A nanobody against an Actinomycetes zinc-finger protein

The starting design is a nanobody that lies against a largely helical surface of a zinc-finger protein from Actinomycetes, using all three CDR loops and part of its framework. Every structure and binding outcome here comes from computation, and none has been measured in an experiment.

Target sequence: MTEPTSLTPDAIERLTADTEPWLSCDDCFEQVDAAVEGLLGSSAPLAEPLRVHLNGCGACLEEARSLAALIADEQELTPTDAVARLDGELAR

Starting nanobody: QLQLVESGGGLVQAGGSMRLSCAASGTISNYYMGWHRQAPGKQRELVAKIFFDRTSYDDSVKGRFTISRDNTKNTVYLQMNSLKVEDTAVYYCAAASFSYYENLYWGQGTQVTVSS

This is the structural model for those sequences.
Amino acid sequence: MTEPTSLTPDAIERLTADTEPWLSCDDCFEQVDAAVEGLLGSSAPLAEPLRVHLNGCGACLEEARSLAALIADEQELTPTDAVARLDGELAR
Amino acid sequence: QLQLVESGGGLVQAGGSMRLSCAASGTISNYYMGWHRQAPGKQRELVAKIFFDRTSYDDSVKGRFTISRDNTKNTVYLQMNSLKVEDTAVYYCAAASFSYYENLYWGQGTQVTVSS
């Protein structure tokens, strides 16, 4: 049974190289609009590659949160509630 | 805190063009900017958005509307071509940035009326 520690060089490499590239930042930008709309409008879960990318990329996460706030009104949500739903999905 | 002021609206004939401007009171380079519209009796809808150099559009306006930004002037534009009567609405500029707290700002709106 392998300990899930992140202190080994291999674990660090997996955080960077094993996330290579199911999803690039460019791919994320292409998908994030539809994904956030689906999540907020019909509770559609994020595709796993996108969820992983957003958890590992601060710039894309800020974009996704800003997008959620921007479209919240259209989904009859407050910006706070829209962002909370996104954050909750990312944390699962 | 961030103020947005729309301008450029008015009366235009169907098939015509119009350019809206949204002037911001501060730096918008890191904001997700959007144009929404609300027709009488309808829900407000997002029609165009821009983040850095990436744009996207609602299907109803694709190929006719173009969003752009000039960060040196803190201004976002909506170029509207081939206007239809169904484009008649109040158009609102919105700005979202989410680096610390929720920051969503709206302008007061500018009326666009497309006559046949």
């Amino acid at each position: 049974m392998t300990e899930p520690t992140s202190l080994t060089p291999d674990a660090i490499e997996r955080l960077t190289a094993d996330t290579e590239p199911w999803l690039s930042c460019d791919d994320c930008f292409e998908q994030v609009d539809a994904a956030v709309e689906g999540l907020l409008g019909s509770s559609a879960p994020l595709a796993e590659p996108l969820r992983v990318h957003l958890n590992g990329c601060g710039a894309c996460l800020e974009e996704a949160r800003s997008l959620a706030a921007l479209i919240a009104d259209e989904q009859e949500l407050t910006p706070t509630d829209a962002v909370a739903r996104l954050d909750g999905e990312l944390a699962r | 805190q961030l103020q947005l002021v729309e301008s450029g609206g008015g009366l235009v004939q169907a098939g015509g063009s119009m350019r809206l401007s949204c002037a911001a009171s501060g730096t918008i380079s890191n904001y997700y900017m959007g144009w929404h519209r609300q027709a009488p009796g309808k829900q407000r809808e997002l029609v165009a958005k821009i983040f850095f150099d990436r744009t996207s559009y609602d299907d109803s306006v694709k190929g006719r509307f173009t969003i752009s930004r000039d960060n040196t002037k803190n201004t976002v534009y909506l170029q509207m071509n081939s206007l239809k009567v169904e484009d008649t609405a109040v158009y609102y500029c919105a700005a979202a940035s989410f680096s610390y707290y929720e920051n969503l700002y709206w302008g007061q709106g500018t009326q666009v009326t497309v006559s046949s």

Residues are numbered sequentially along each chain, without an antibody numbering scheme. The binder's Tyr32, His36, Lys49, Ala96 and Leu104 gather around target Leu70. Its Tyr32, Lys49 and Ser56 make polar contacts with target Asp33, while framework residues Arg44 and Trp106 meet target Asp73. All substitutions are in the binder, and each mutant is compared with the current lead, initially this design.

Ala94, at the base of CDR3, only grazes target Leu70. Does Ala94 to Phe leave the predicted affinity intact? No, it drops, and the substitution is discarded. The mutant has no reliable pose, so a shortage of room for the ring is only a guess.

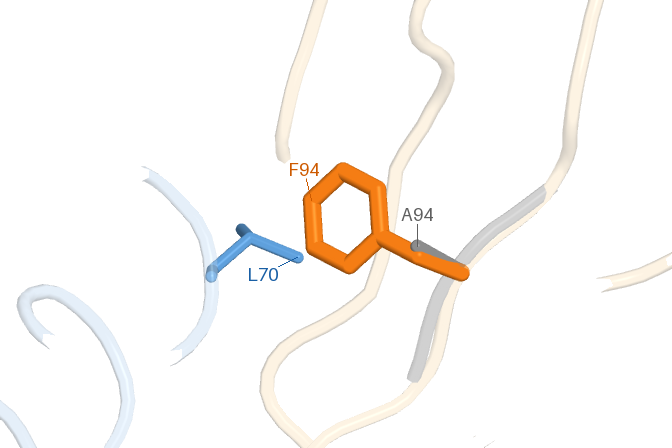
Ala94 to Phe, overlaid on the earlier pose, with the old side chain gray, the new one orange and target Leu70 blue. These views use one predicted model apiece and draw its polar contacts as dashes; the text follows the consensus of the predictions, so the two can differ.

Leu104 in CDR3 rests against target Leu70 and Pro79. Does the Leu104 to Gly mutant gain or lose predicted affinity? It loses a great deal, and the starting design stays. No pose can be assigned with confidence. Removing the side chain probably gives up nonpolar packing and loosens the loop.

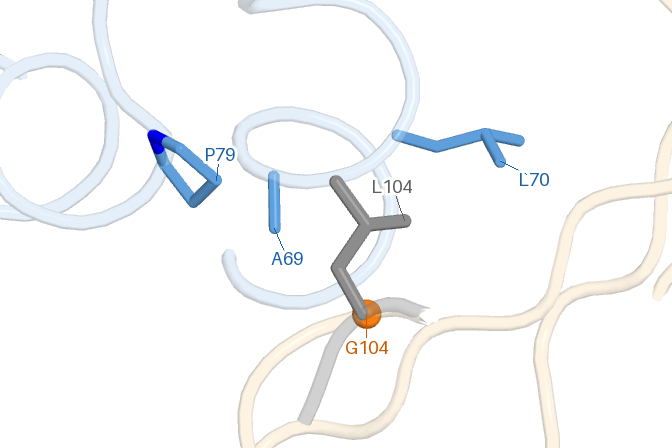
Leu104 to Gly, overlaid on the earlier pose beside target Ala69, Leu70 and Pro79.

Glu102, also in CDR3, just brushes target Thr80. If Glu102 to His were made together with Leu104 to Val, shortening the side chain on target Leu70 and Pro79, would modelled binding suffer? No, it is predicted to improve greatly, and this mutant becomes the current lead. His102 lies against target Val83, while Val104 keeps Pro79 and trades Leu70 for Ala69. Shedding a negative charge may help against an acidic target, and valine preserves a nonpolar contact, but neither substitution can be credited alone.

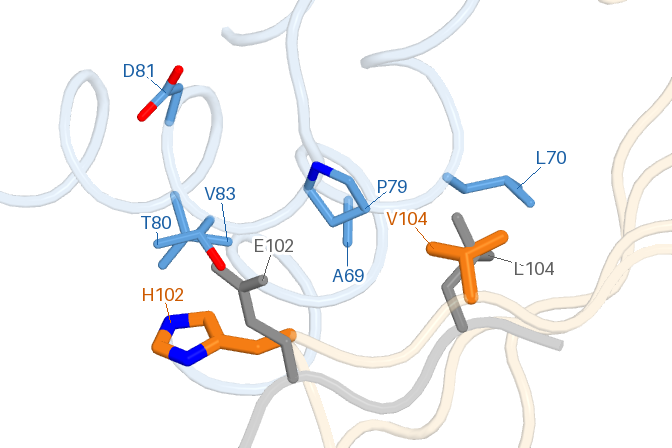
Glu102 to His and Leu104 to Val, with target Ala69, Leu70, Pro79, Thr80, Asp81 and Val83.

In the current lead, Arg54 of CDR2 leans on target Phe29 and forms a salt bridge with Glu63. Would you expect Arg54 to Phe to push affinity up or down? Down, by the prediction, so it is not kept. Phe54 still meets Phe29, but the salt bridge is gone, and binder His36 stops packing against target Leu70. The position appears to benefit from a positive charge.

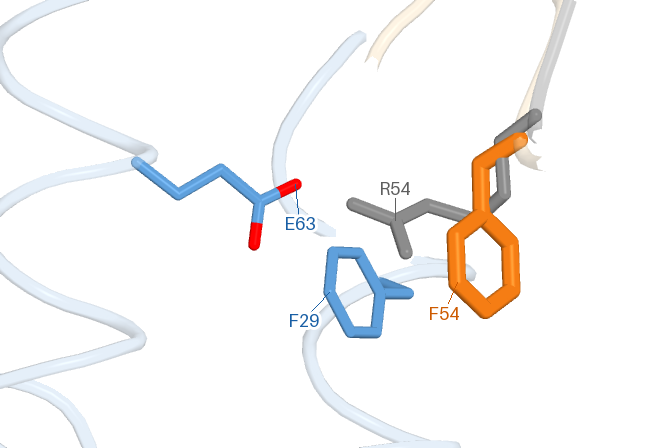
Arg54 to Phe, with target Phe29 and Glu63.

Gly34 in CDR1 is in faint contact with target Leu70, as is Ser97 in CDR3 with target Ser66. Does combining Gly34 to Ala with Ser97 to Arg preserve computed affinity? No, it falls sharply, and the current lead stands. Both add bulk where space may be tight, but without a trustworthy pose or separate mutants the cause is unresolved.

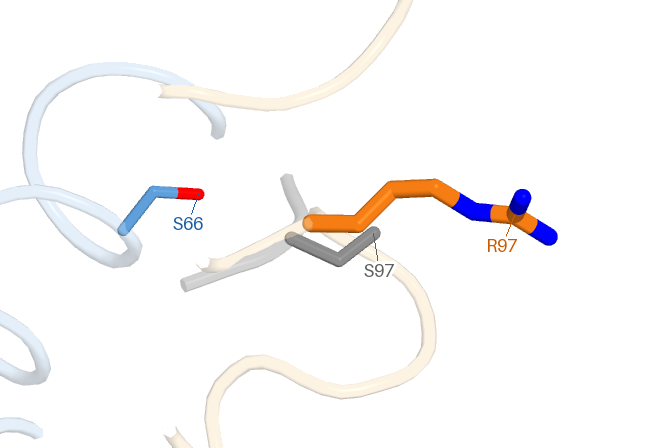
Ser97 to Arg, with target Ser66.

Consider again Arg54, with its contacts to target Phe29 and Glu63. Does Arg54 to Lys gain or lose predicted affinity relative to the current lead? It gains, and is carried forward. Lys54 retains both contacts, hydrogen bonds to the Phe29 backbone, and adds packing and a salt bridge with target Asp33. Elsewhere, binder Phe51 reaches Phe29 and His102 hydrogen bonds to target Thr80, although binder Ser56 loses its bond to Asp33. The shorter side chain seems to place its charge where both acids can share it.

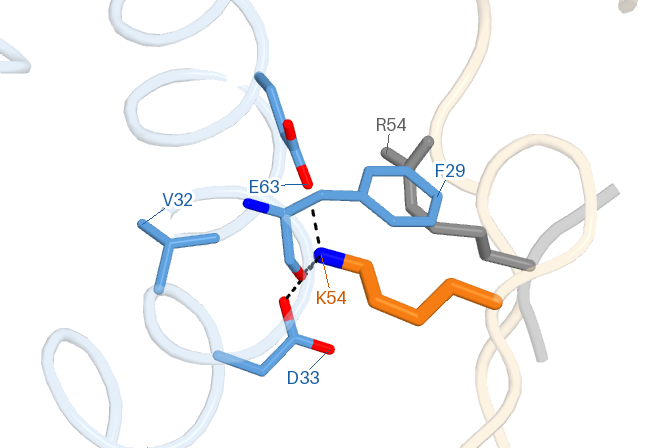
Arg54 to Lys, with target Phe29, Val32, Asp33 and Glu63.

Tyr32 in CDR1 hydrogen bonds to target Asp33 and lies across Ser66, Leu67 and Leu70. If Tyr32 to Arg were made, would predicted binding suffer? Yes, severely, and tyrosine stays. Arg32 nevertheless keeps that packing, forms salt bridges with target Asp33 and Glu63, and hydrogen bonds to Ser66 and the Glu63 backbone, so its own contacts do not explain the loss. Farther off, binder Leu46 loses a backbone hydrogen bond to target Glu74, and binder Asp58 comes close to that like charge. A rigid ring may seat the nanobody better than a flexible chain.

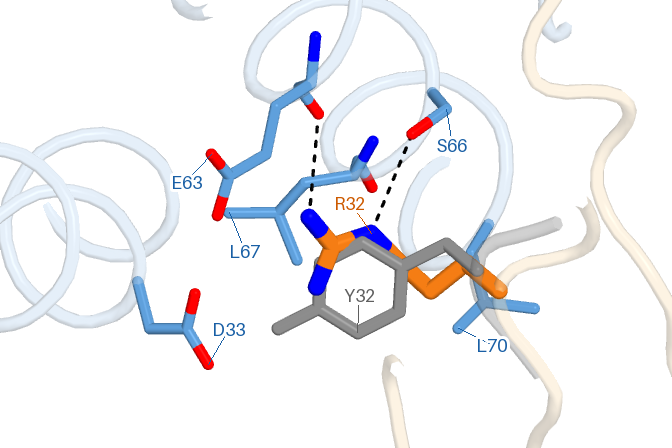
Tyr32 to Arg, with target Asp33, Glu63, Ser66, Leu67 and Leu70.

In CDR3, Ala96 nestles against target Ser66 and Leu70, while Tyr101 hydrogen bonds to target Glu62 and touches Arg65 and Val83. Does predicted affinity survive Ala96 to Tyr together with Tyr101 to Glu? No, it drops steeply, and both are set aside. There is no dependable pose. Tyrosine may be too large at 96, and glutamate at 101 may repel Glu62, but their effects cannot be separated.

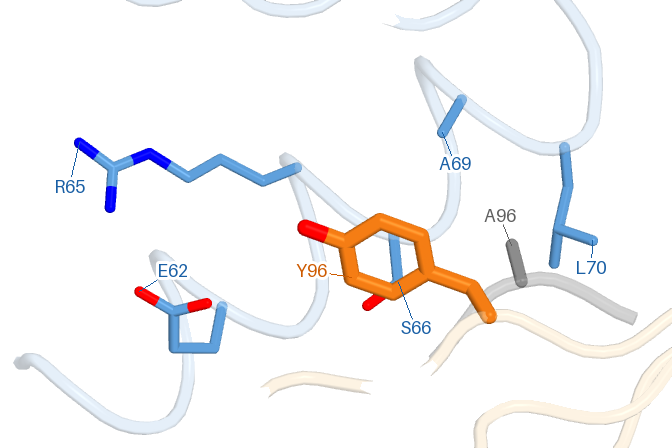
Ala96 to Tyr, with target Glu62, Arg65, Ser66, Ala69 and Leu70.

His102 touches and hydrogen bonds to target Thr80, and Tyr32 still spans target Asp33, Ser66, Leu67 and Leu70. Does pairing Tyr32 to Arg with His102 to Tyr gain or lose computed affinity? It loses, leaving the current lead in place. Arg32 forms a salt bridge with Asp33, Tyr102 settles on target Arg65 and Val83, and binder Lys54 loses its bridge to target Glu63. The setback is smaller than with Arg32 alone, suggesting that Tyr102 compensates partly in this setting.

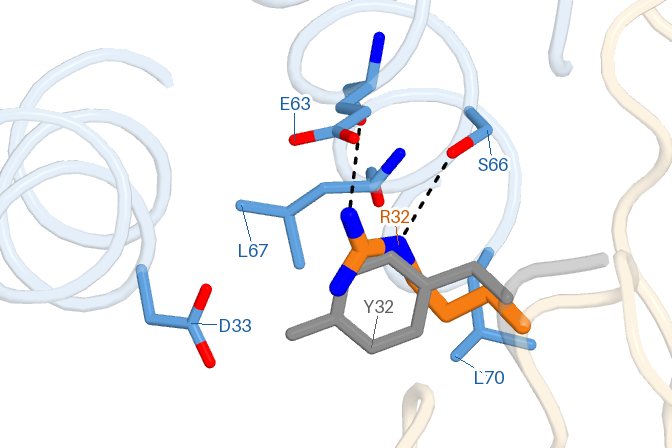
Tyr32 to Arg in the double mutant, with target Asp33, Glu63, Ser66, Leu67 and Leu70.

Ala96 presents only a methyl group to target Ser66 and Leu70. In your view, does Ala96 to Val move predicted affinity up or down? Far down, so alanine remains. Valine touches the same residues, but the binder loses the Tyr32 hydrogen bond to target Asp33 and the Lys49 salt bridge to target Glu37, despite gains such as a Ser56 bond to Asp33. The branched side chain plausibly wedges the surfaces out of their close fit.

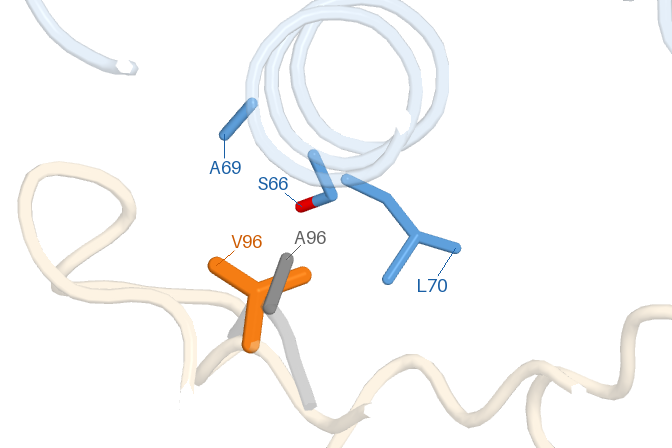
Ala96 to Val, with target Ser66, Ala69 and Leu70.

Asn103 in CDR3 has no lasting contact with the target. Would Asn103 to Gly harm modelled binding? No, binding is predicted to improve, and the mutant becomes the current lead. Gly103 only skims target Ala69 and Pro79. However, binder Ser97 and the Phe98 backbone gain hydrogen bonds to target Glu62, and Phe98 shifts its packing from Glu62 to Arg65, while His102 releases its bond to target Thr80. The benefit is probably indirect, with glycine letting the loop adopt a better-fitting shape.

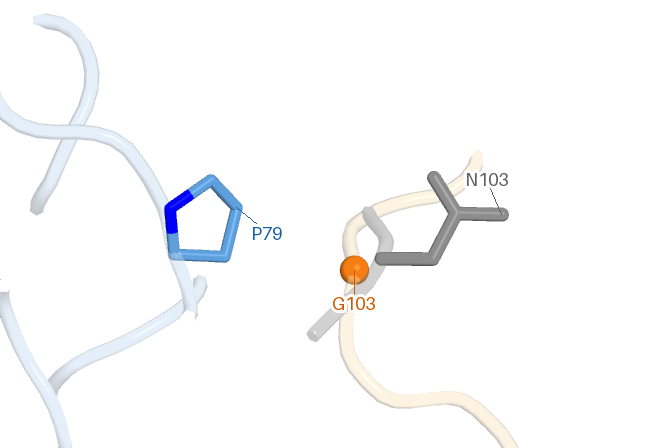
Asn103 to Gly, with target Pro79.

Phe51 in CDR2 sits against target Phe29 and Glu63. Does Phe51 to Lys leave computed affinity intact? No, it falls a long way, and the substitution is dropped. No convincing pose emerges. A nearby acid apparently does not make lysine a substitute for aromatic packing.

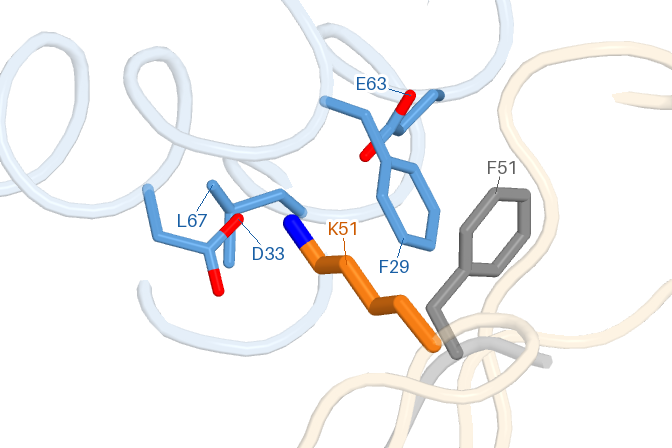
Phe51 to Lys, overlaid on the earlier pose beside target Phe29, Asp33, Glu63 and Leu67.

Phe51 to Leu replaces the same ring on target Phe29 and Glu63 with an aliphatic side chain. Does this mutant gain or lose predicted affinity? It loses heavily, and phenylalanine stays. Leu51 reaches both partners, yet binder Ser97 and Phe98 lose their hydrogen bonds to target Glu62. Together with the lysine result, this suggests that the ring's size and shape matter beyond its being nonpolar.

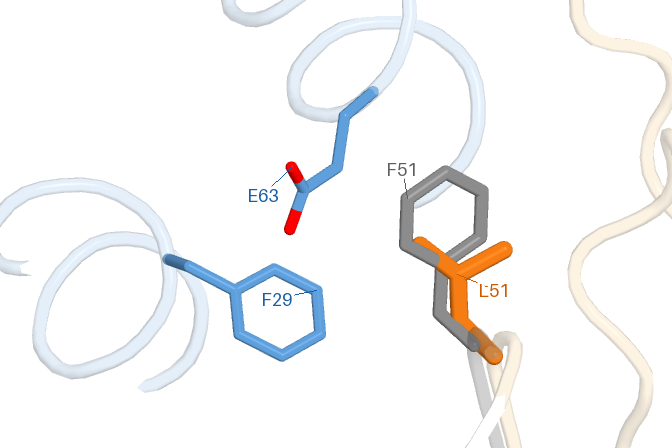
Phe51 to Leu, with target Phe29 and Glu63.

Ser99 in CDR3 hydrogen bonds to target Glu62 through both side chain and backbone, and Ala96 rests on target Ser66 and Leu70. If Ala96 to Gly and Ser99 to Gly were made together, would predicted binding suffer? Yes, greatly, and neither is kept. Gly96 scarcely reaches its partners, Gly99 keeps only the backbone bond, and binder Ser97 and Phe98 lose their bonds to Glu62. Lost contacts and a floppier loop could both contribute, with either substitution responsible.

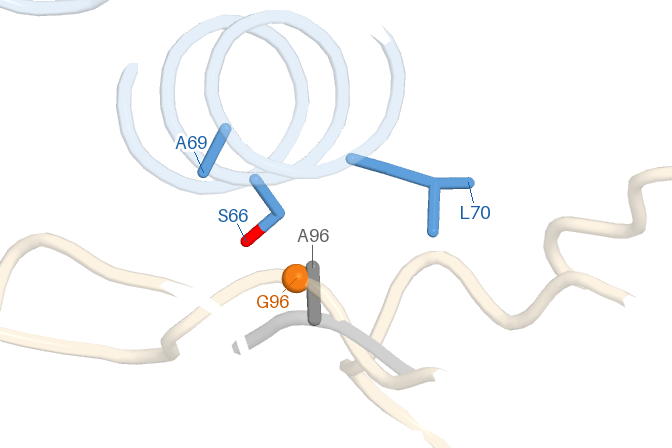
Ala96 to Gly, with target Ser66, Ala69 and Leu70.

Ala94 lightly touches target Leu70, and Ser97 now hydrogen bonds to target Glu62. Which way do you think Ala94 to Tyr with Ser97 to Thr pushes computed affinity? Sharply down, so the current lead is unchanged. The pose is too uncertain to read. Crowding at 94 would agree with the earlier phenylalanine result, though threonine may also disturb the bond to Glu62.

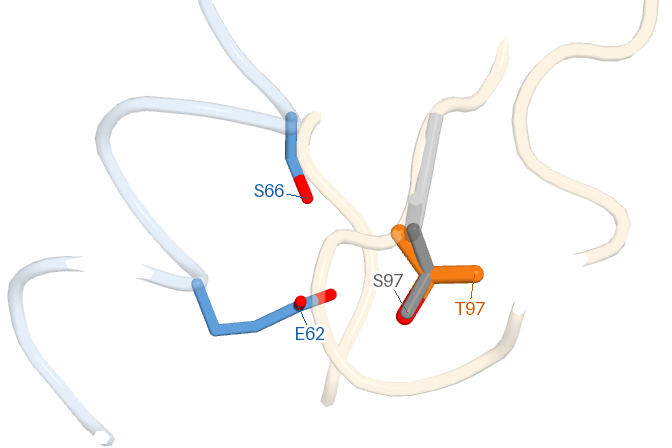
Ser97 to Thr, overlaid on the earlier pose beside target Glu62 and Ser66.

Ser99 holds target Glu62 with its hydroxyl and its backbone. Does Ser99 to Arg maintain predicted affinity? No, the loss is large, and serine is retained. The nanobody shifts, and Arg99 hardly meets Glu62 despite its opposite charge. Binder Ser97 and Phe98 lose their bonds to Glu62, as does Gln43 to the backbone of target Glu74. This acid seems better served by short, closely placed hydrogen bond donors.

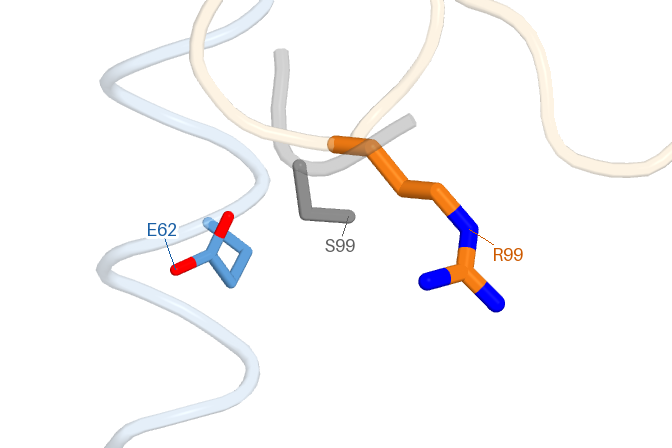
Ser99 to Arg, with target Glu62.

The best design overall carries Arg54 to Lys, Glu102 to His, Asn103 to Gly and Leu104 to Val. It is predicted to bind far better than the starting design, with a confidently modelled interface.

Final sequence: QLQLVESGGGLVQAGGSMRLSCAASGTISNYYMGWHRQAPGKQRELVAKIFFDKTSYDDSVKGRFTISRDNTKNTVYLQMNSLKVEDTAVYYCAAASFSYYHGVYWGQGTQVTVSS

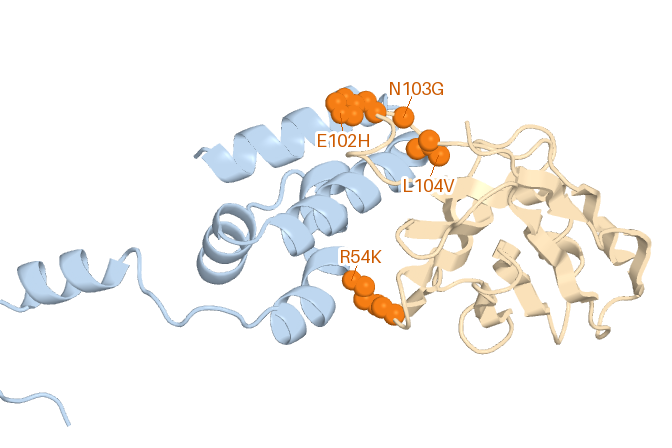
The whole final complex, with the target pale blue, the binder pale orange and side chains that differ from the start as orange spheres.

The predictions favor a binder that fits closely around target Ser66, Leu67 and Leu70, with tyrosine at binder position 32 and alanine at 96. Near target Phe29 they favor phenylalanine at 51 and lysine at 54, which bridges target Asp33 and Glu63. Binder Lys49 and Arg44 also pair with acids, and His36, Gln43, Leu46 and Trp106 extend the interface, though none of these is varied here.

In CDR3, the favored arrangement holds target Glu62 with Ser97, Ser99 and the Phe98 backbone, apparently helped by glycine at 103. It keeps a nonpolar side chain at 104 against target Pro79, with Val104 and His102 favored as a pair. The predictions argue against aromatic bulk at 94, enlarging 96, stripping 104 to glycine, and putting long positive side chains at 32, 51 or 99 merely because an acid lies nearby.